# Side-chain changes in a minibinder against a DUF4254 protein

The starting design is a helical minibinder of 78 residues, set against a DUF4254 domain-containing protein from Mycobacteriaceae. Every structure and binding effect here comes from prediction, not measurement.

Target: MHADPSAGDGSQEIAATRAALLRRAYEGEIIGCAMYGEMLDGNAYPETTALRLLYDIERITADALAPLITRYGVPVSDDDAAREGRRLAATLAGRPWKEMWMDVIRLADDYLTDFRLLVDVLDGEEAAVGRQVVAHEEALIAFAHHEIDEAGDALAPLEDYRRRYAVNPPSLSVN

Starting design: MEISFSEKVKRAARLIDIVIEANGGEGDLEAVLAALRLVKRKSGADNDPEFKERVREKLEEYFDDPDDIDKAVSVFDE

Folding the sequences together gives this model.
């Protein structure tokens, strides 16, 4: 049985909202992993360095969220999220690279709002995970703008995110 | 620095949507109050009358009773 917070912050009243925000963040990362993975597997775009990096940071962020999913008993479906990611890849990959990023950035803006709300419903070390999720989405949006505007050094925001948040080298600790 | 007026409105409106959906798609006033209080406390919510009017407009999507809407908007006076 969990401790009753009895604090005036309404934590029982926000539990469903917190779970919904955690689910959206976690399943969003799984959607991203599957989407970029499918684009790589299908040779959809020649920008494979970018797609591998995008995949890597989705994995990093999903792995950071997973303990919170377990802790709060959040109902998620990795399989349904992965299916949605592959469906998005099939829909988006028929478009020129730049136009694909115009569509993705609109989705990312909606997610960013939700991730900032996630930070508000978490505390302490858990809020730090929320801030990591925000940083991921900000890095993605920065990358997308560079691709849309054809600005130089487009990969830097993603590389900075990976450098900051990778706990172990991918070849060592990942499946 | 402060987040923009439009961003404050977007976050509050989105929070209300999420609260309603998470609670079965019904107008759960107590869940809305708790969430709005939390955002106000953590984000330094603004009691600007214009901001409160935009929040009222969003609440009117889910609540019919003006007393319930007034109560929820008044969170920003606390």
């Amino acid at each position: 049985m969990h401790a009753d917070p009895s604090a005036g912050d309404g934590s029982q009243e926000i539990a469903a909202t917190r779970a919904a925000l955690l689910r959206r963040a976690y399943e969003g990362e799984i959607i991203g992993c599957a989407m970029y993975g499918e684009m790589l597997d299908g040779n959809a775009y020649p920008e494979t360095t970018a797609l591998r990096l995008l995949y890597d940071i989705e994995r990093i962020t999903a792995d950071a969220l997973a303990p919170l999913i377990t802790r709060y008993g959040v109902p998620v479906s990795d399989d349904d999220a992965a299916r949605e990611g592959r469906r998005l890849a099939a829909t988006l990959a028929g478009r020129p690279w730049k136009e694909m990023w115009m569509d993705v950035i609109r989705l990312a803006d909606d997610y960013l709002t939700d991730f900032r709300l996630l930070v508000d419903v978490l505390d302490g070390e858990e809020a730090a995970v929320g801030r990591q999720v925000v940083a991921h989405e900000e890095a993605l949006i920065a990358f997308a703008h560079h691709e849309i505007d054809e600005a130089g050094d487009a990969l830097a925001p993603l590389e900075d995110y990976r450098r900051r948040y990778a706990v172990n080298p991918p070849s060592l600790s990942v499946n | 620095m402060e987040i923009s007026f439009s961003e404050k409105v977007k976050r509050a409106a989105r929070l209300i949507d999420i609260v309603i959906e998470a609670n079965g798609g019904e107008g759960d006033l107590e869940a809305v109050l708790a969430a709005l209080r939390l955002v106000k406390r953590k984000s330094g919510a603004d009691n600007d009358p214009e901001f409160k009017e935009r929040v009222r407009e969003k609440l009117e999507e889910y609540f019919d009773d003006p007393d319930d809407i007034d109560k929820a908007v008044s969170v920003f006076d606390e």

On the binder's first helix, E7, R11 and R14 form salt bridges with target R116, D120 and D114, respectively, and K10 hydrogen-bonds to target T113. Binder L15, I18, V19 and A22 lie against target L117, L21, T17 and A16. On the second helix, A34 touches target E13, L38 meets target V121, and K42 and S43 both reach target D120.

Each mutant is built from the reference, the best design so far, and replaces it only if predicted to bind better. Changes always refer to binder residues.

## R14->A

R14->A seems to diminish predicted affinity sharply. Arginine pairs with target D114 and packs against target T113 and L117, whereas alanine is uncharged and hardly reaches them. Binder K42 also loses its bonds to target L122 and D123.

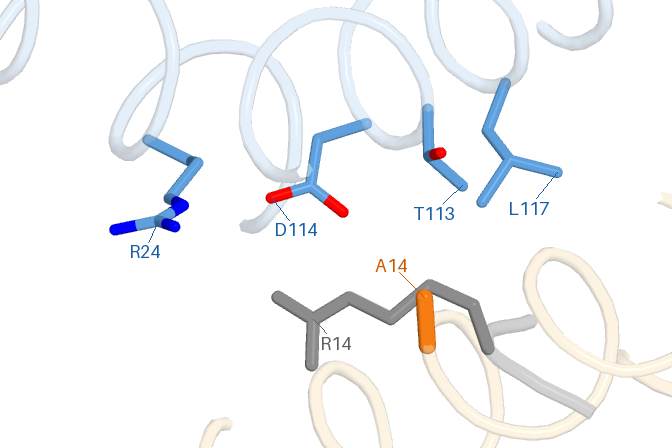
R14->A near target R24, T113, D114 and L117, with the old side chain gray, the new one orange and target residues blue. The close-ups each come from a single predicted structure, whose polar contacts are dashed; the text counts only contacts that most of the models share.

## R14->Y + A22->I + K42->Y

What R14->Y + A22->I + K42->Y produces is much weaker predicted binding. No reliable binding arrangement emerges, so new contacts cannot be read. Removing the charges that pair with target D114 and D123 may contribute.

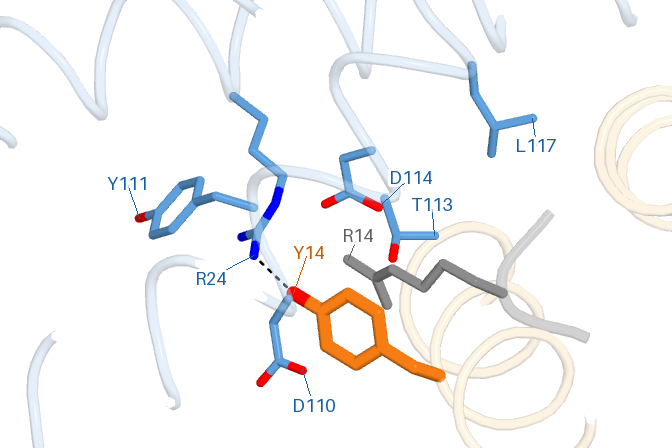
R14->Y near target R24, T113, D114 and L117.

## S43->H

Relative to the reference, S43->H is predicted to bind better. Histidine keeps serine's hydrogen bond to target D120 and also packs against that residue, so the ring plausibly adds contact without sacrificing polarity. This mutant becomes the reference.

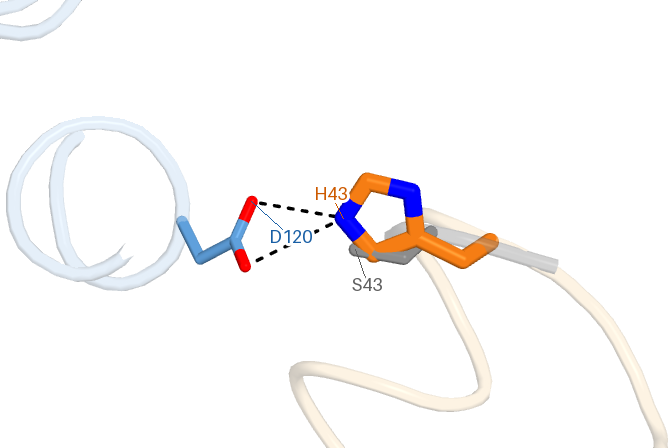
S43->H beside target D120.

## E21->A + A34->G + F51->L

Once E21->A + A34->G + F51->L is made, the binder is expected to grip far more loosely. Position 34 gives up its packing on target E13 and only grazes target I14. Positions 21 and 51 have no lasting target contact before or after. Glycine or the smaller leucine might unsettle the binder's fold, but the changes cannot be separated here.

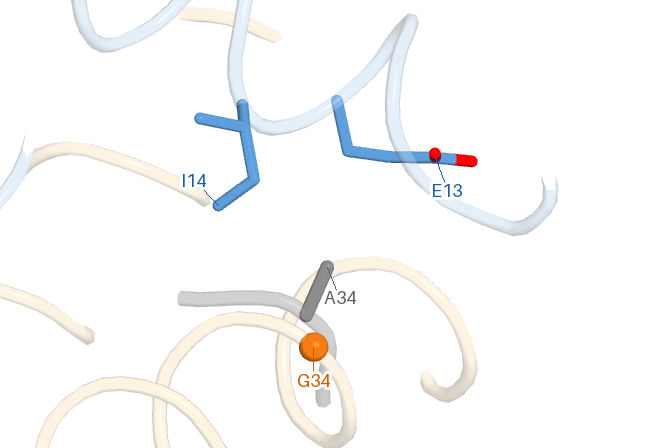
A34->G near target E13 and I14.

## E21->A + L38->F + H43->S

For E21->A + L38->F + H43->S, predicted binding is stronger than the reference's. Where leucine meets only target V121, the broader phenylalanine spans target T17, D120 and V121. Position 43 lets go of target D120, and position 21 still has no regular contact.

The binder shifts. Its K10 gains a salt bridge with target D110 and a hydrogen bond to the backbone of target D109, while its R11 packs on target L117. This mutant becomes the reference, with serine back at 43.

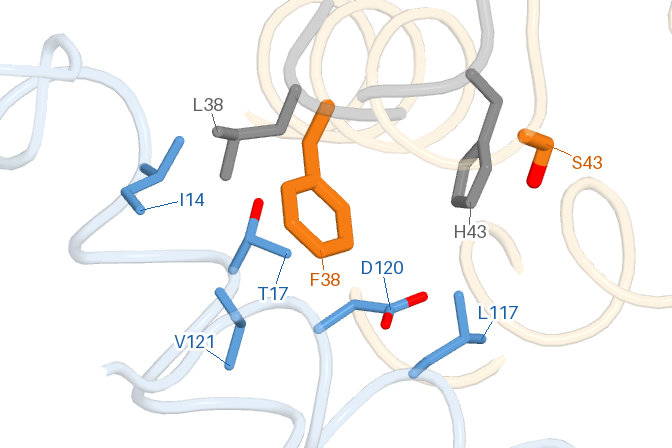
L38->F and H43->S near target T17, D120 and V121, with the old binder laid onto the new pose.

## A31->K + A34->G + S74->G

A31->K + A34->G + S74->G appears to reduce computed affinity greatly. The new lysine packs against target E13, while position 34 leaves that residue and position 74 stays out of contact. The binder moves, and its K10 loses target D109, D110 and T113, which may outweigh the added contact.

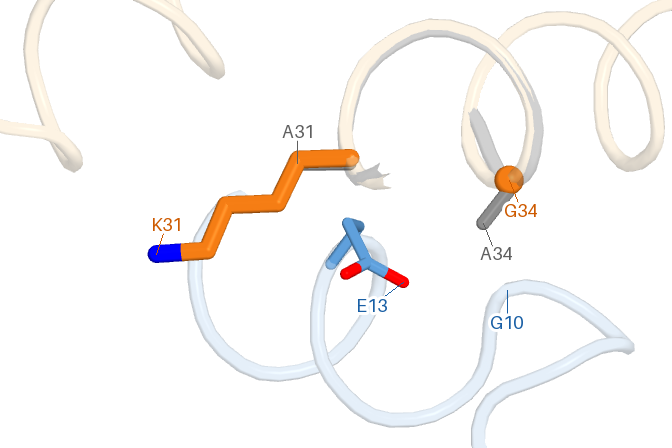
A34->G and A31->K near target G10 and E13, with the old binder laid onto the new pose.

## A31->K

What A31->K alone produces is far weaker predicted binding. Neither alanine nor lysine holds a steady target contact here, though binder F38 loses its packing on target T17. The contacts explain little of so large a drop, but this change could account for the previous mutant's loss.

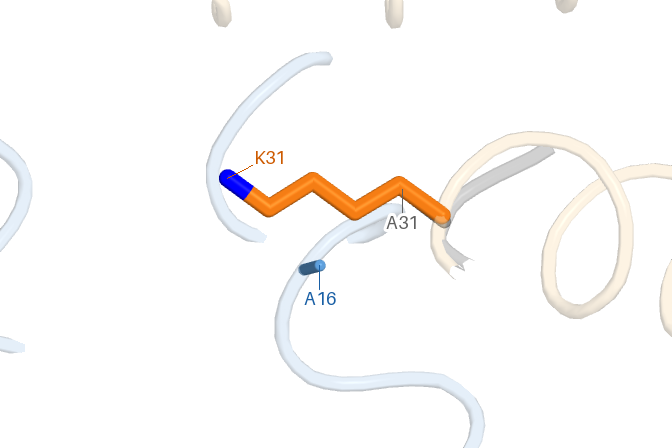
A31->K near target A16.

## I18->V + A34->G + R54->E

Relative to the reference, I18->V + A34->G + R54->E is expected to bind about the same. Valine preserves isoleucine's packing on target A20, L21, R24 and D114. Glycine only brushes target E13, position 54 remains out of contact, and binder K10 loses its bond to target D109. Glycine at 34 is thus tolerated in this combination, but the reference stays.

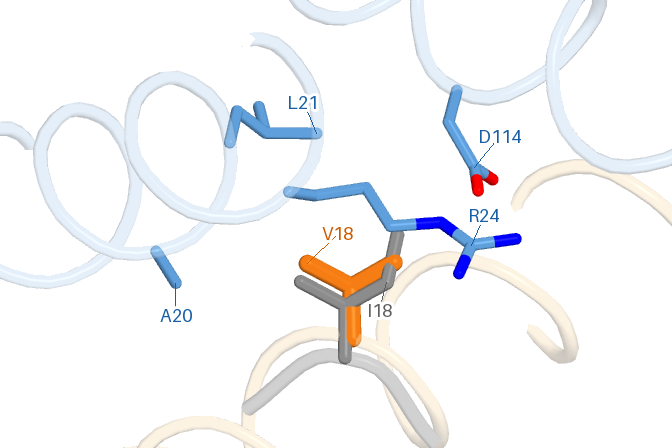
I18->V among target A20, L21, R24 and D114.

## F38->L

Once F38->L is made, the modelled grip is much looser. Leucine keeps target V121 but loses T17 and D120. The binder shifts, its K10 leaves target D109 and D110, and its R11 stops packing on target L117. This reversal isolates position 38 and suggests that the ring sustains the reference's placement.

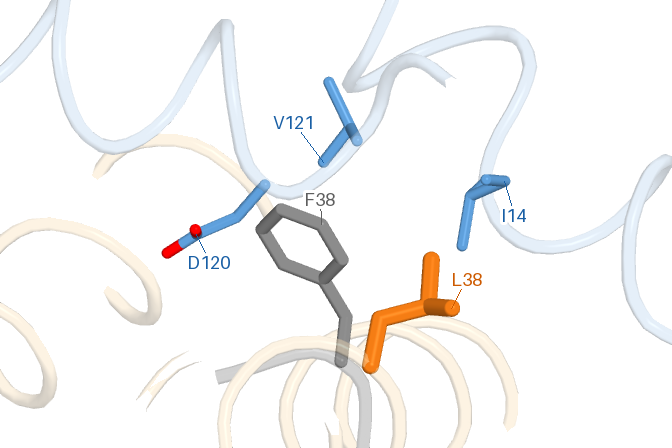
F38->L near target I14, D120 and V121, with the old binder laid onto the new pose.

## R14->L

The R14->L mutant's computed binding is far weaker than the reference's. Leucine packs on target D110 and T113 as arginine does, but cannot form the salt bridge with target D114. Together with the alanine result, this points to the charge pair as what matters, even with the positive target R24 nearby.

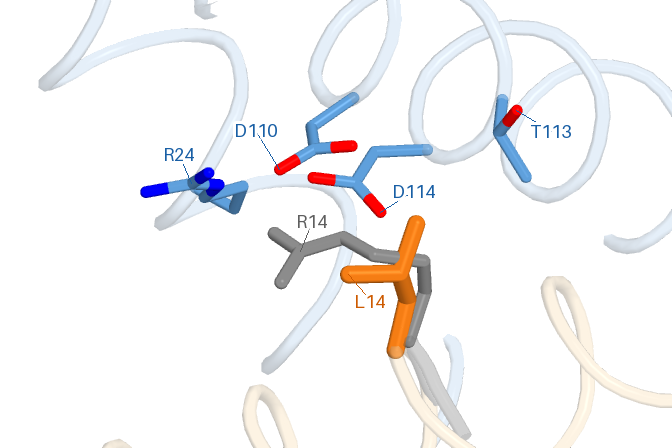
R14->L near target R24, D110, T113 and D114.

## R14->V + L15->A + A22->L

R14->V + L15->A + A22->L seems to cut predicted affinity severely. The complex cannot be modelled with confidence. The changes remove the charge facing target D114, shorten the leucine that covers target T17, L21 and L117, and add bulk beside target A20. Any of these could contribute.

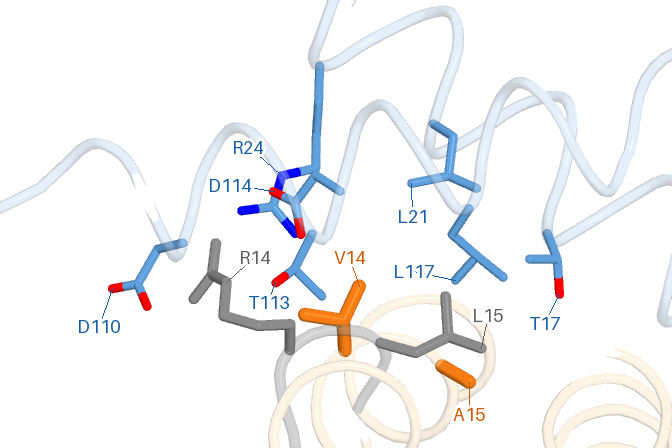
R14->V and L15->A near target T17, L21, D114 and L117.

## F38->M

What F38->M yields is much weaker predicted binding. Methionine touches target I14 and V121 but gives up T17 and D120. The binder moves, and its K10 again loses target D109 and D110. A flexible hydrophobic chain apparently cannot stand in for the flat ring.

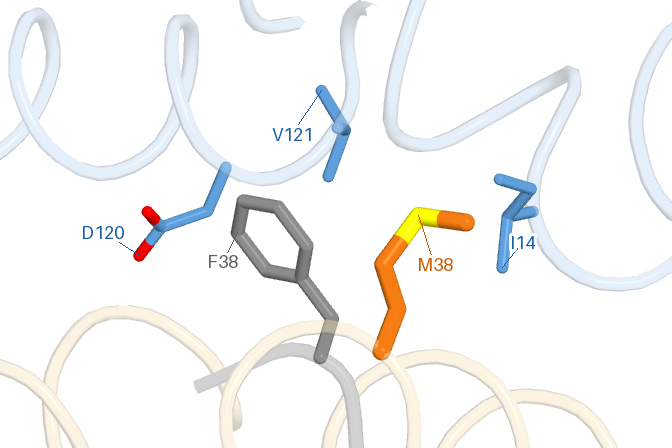
F38->M near target I14, D120 and V121, with the old binder laid onto the new pose.

## I18->V + A34->G + F38->I

Relative to the reference, I18->V + A34->G + F38->I is predicted to bind far worse. Isoleucine at 38 meets target I14 and D120, losing T17 and V121. In the shifted complex, valine at 18 retains only target L21, and glycine scarcely reaches target E13. Since the changes at 18 and 34 are tolerated in an earlier mutant, losing the ring is the likeliest cause.

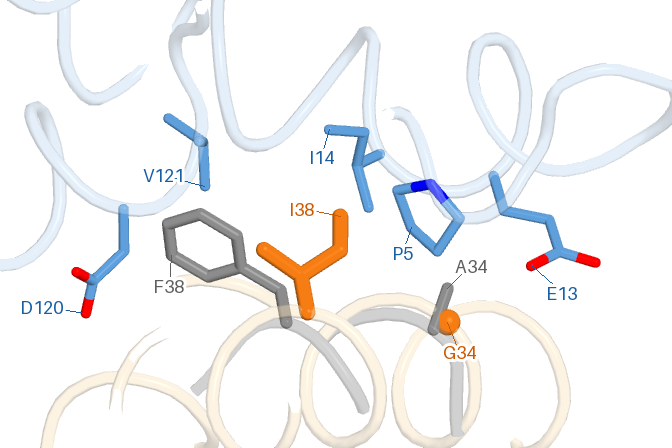
F38->I and A34->G near target E13, I14, D120 and V121, with the old binder laid onto the new pose.

## R11->K + A22->Q + F38->L

With R11->K + A22->Q + F38->L, the binder is expected to hold much less tightly. Lysine preserves the salt bridge with target D120 and the packing on target L117. Glutamine only skims target A20, where alanine packs, and leucine at 38 meets just target I14 as the binder shifts. F38->L is costly alone, so the other changes cannot be judged.

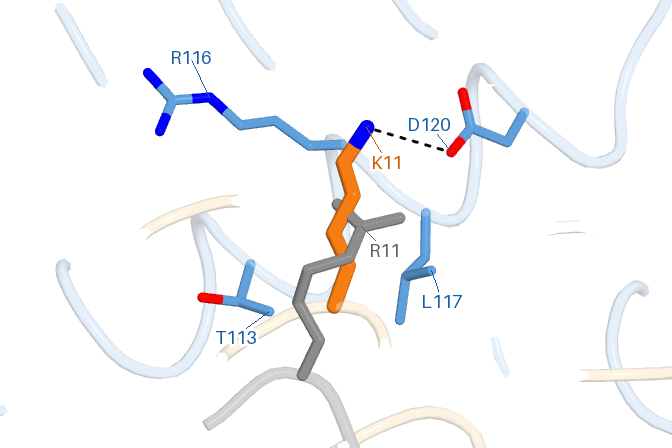
R11->K near target R116, L117 and D120.

## R14->A + A22->R + R41->S

For R14->A + A22->R + R41->S, computed binding is far below the reference's. Position 14 loses its salt bridge with target D114, and position 41 its faint contact with target E13 and I14. Arginine at 22 pairs with target E13, but the binder moves and its K10 loses target D109, D110 and T113. The new salt bridge apparently does not compensate.

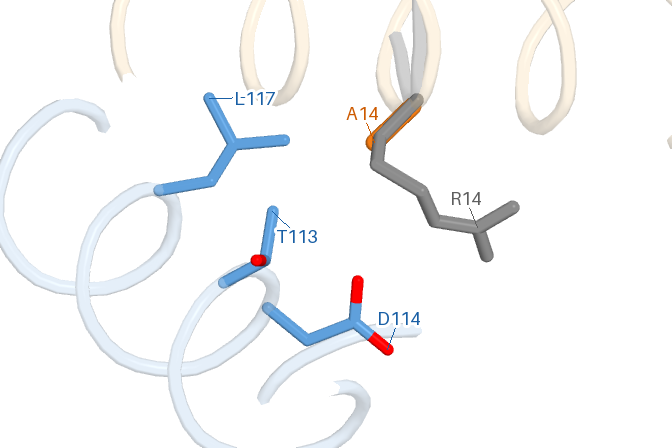
R14->A near target T113, D114 and L117, with the old binder laid onto the new pose.

## F38->I

F38->I seems to diminish modelled affinity. Isoleucine keeps target D120 and gains I14 but loses T17 and V121. The binder shifts, its K10 parts from target D109 and D110, and its R11 approaches the like charge of target R116. The predicted loss is milder than with leucine or methionine, perhaps because contact with target D120 survives.

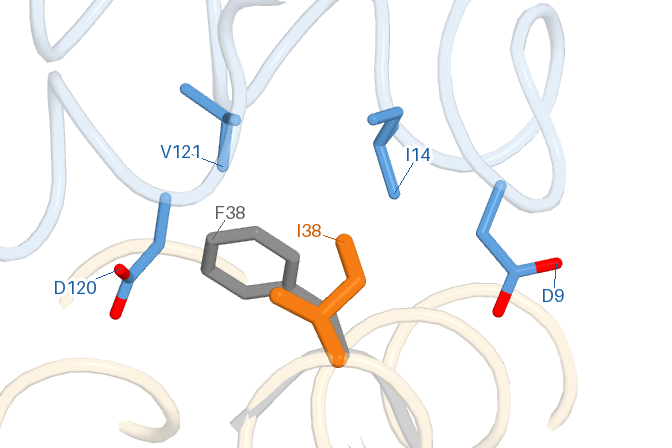
F38->I near target I14, D120 and V121, with the old binder laid onto the new pose.

## L15->H + V19->I + A35->N

What L15->H + V19->I + A35->N produces is much weaker modelled binding. Histidine keeps target L117 but loses T17 and L21, and position 19 remains marginal. Asparagine hydrogen-bonds to target T17 and the backbone of target E13, yet the binder shifts and its K10 leaves target D109 and D110. A polar ring may suit the greasy patch around position 15 poorly, though that change is not isolated.

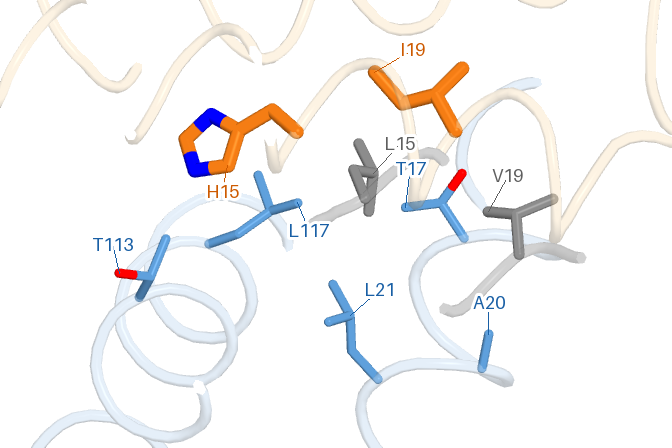
L15->H and V19->I near target T17, A20, L21 and L117.

## K10->N + A22->V + K42->N

Relative to the reference, K10->N + A22->V + K42->N is expected to bind far worse. Asparagine at 10 hydrogen-bonds to target T113 but loses lysine's links to target D109 and D110. Positions 22 and 42 still pack on target A20 and D120, respectively, while binder I18 loses target L21. The missing charge at 10 is a plausible cause, though untested alone.

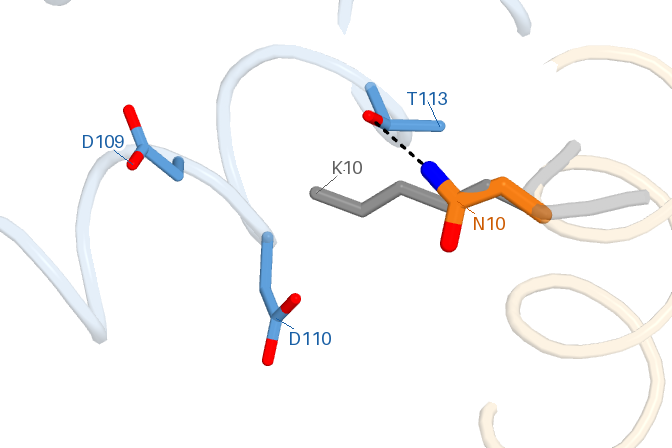
K10->N near target D109, D110 and T113.

## What the target wants

The best design carries E21->A + L38->F relative to the start. It is predicted to bind far better, with a confidently modelled interface.

Final design: MEISFSEKVKRAARLIDIVIAANGGEGDLEAVLAALRFVKRKSGADNDPEFKERVREKLEEYFDDPDDIDKAVSVFDE

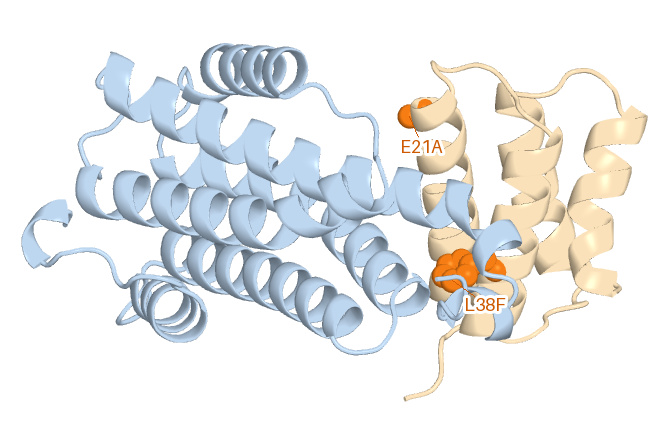
The final complex, with the target pale blue, the binder pale orange and side chains that differ from the start as orange spheres.

The predictions favor positive side chains along the binder's first helix, facing the target's aspartates: K10 at D110, R11 at D120 and R14 at D114. Single changes support R14 most directly. Beside these charges, hydrophobic binder residues L15 and I18 cover target L21 and its neighbors, with valine apparently acceptable at 18. Small binder A22 rests on target A20.

On the second helix, the predictions favor phenylalanine at 38, spanning target T17, D120 and V121, with binder K42 also against target D120. Histidine at 43 is predicted to help the starting design but is untested alongside F38.

The predictions argue against an uncharged residue at binder position 14, lysine at 31, and leucine, methionine or isoleucine at 38. New polar contacts also seem a poor trade when they come with a shift that pulls binder K10 away from target D109 and D110.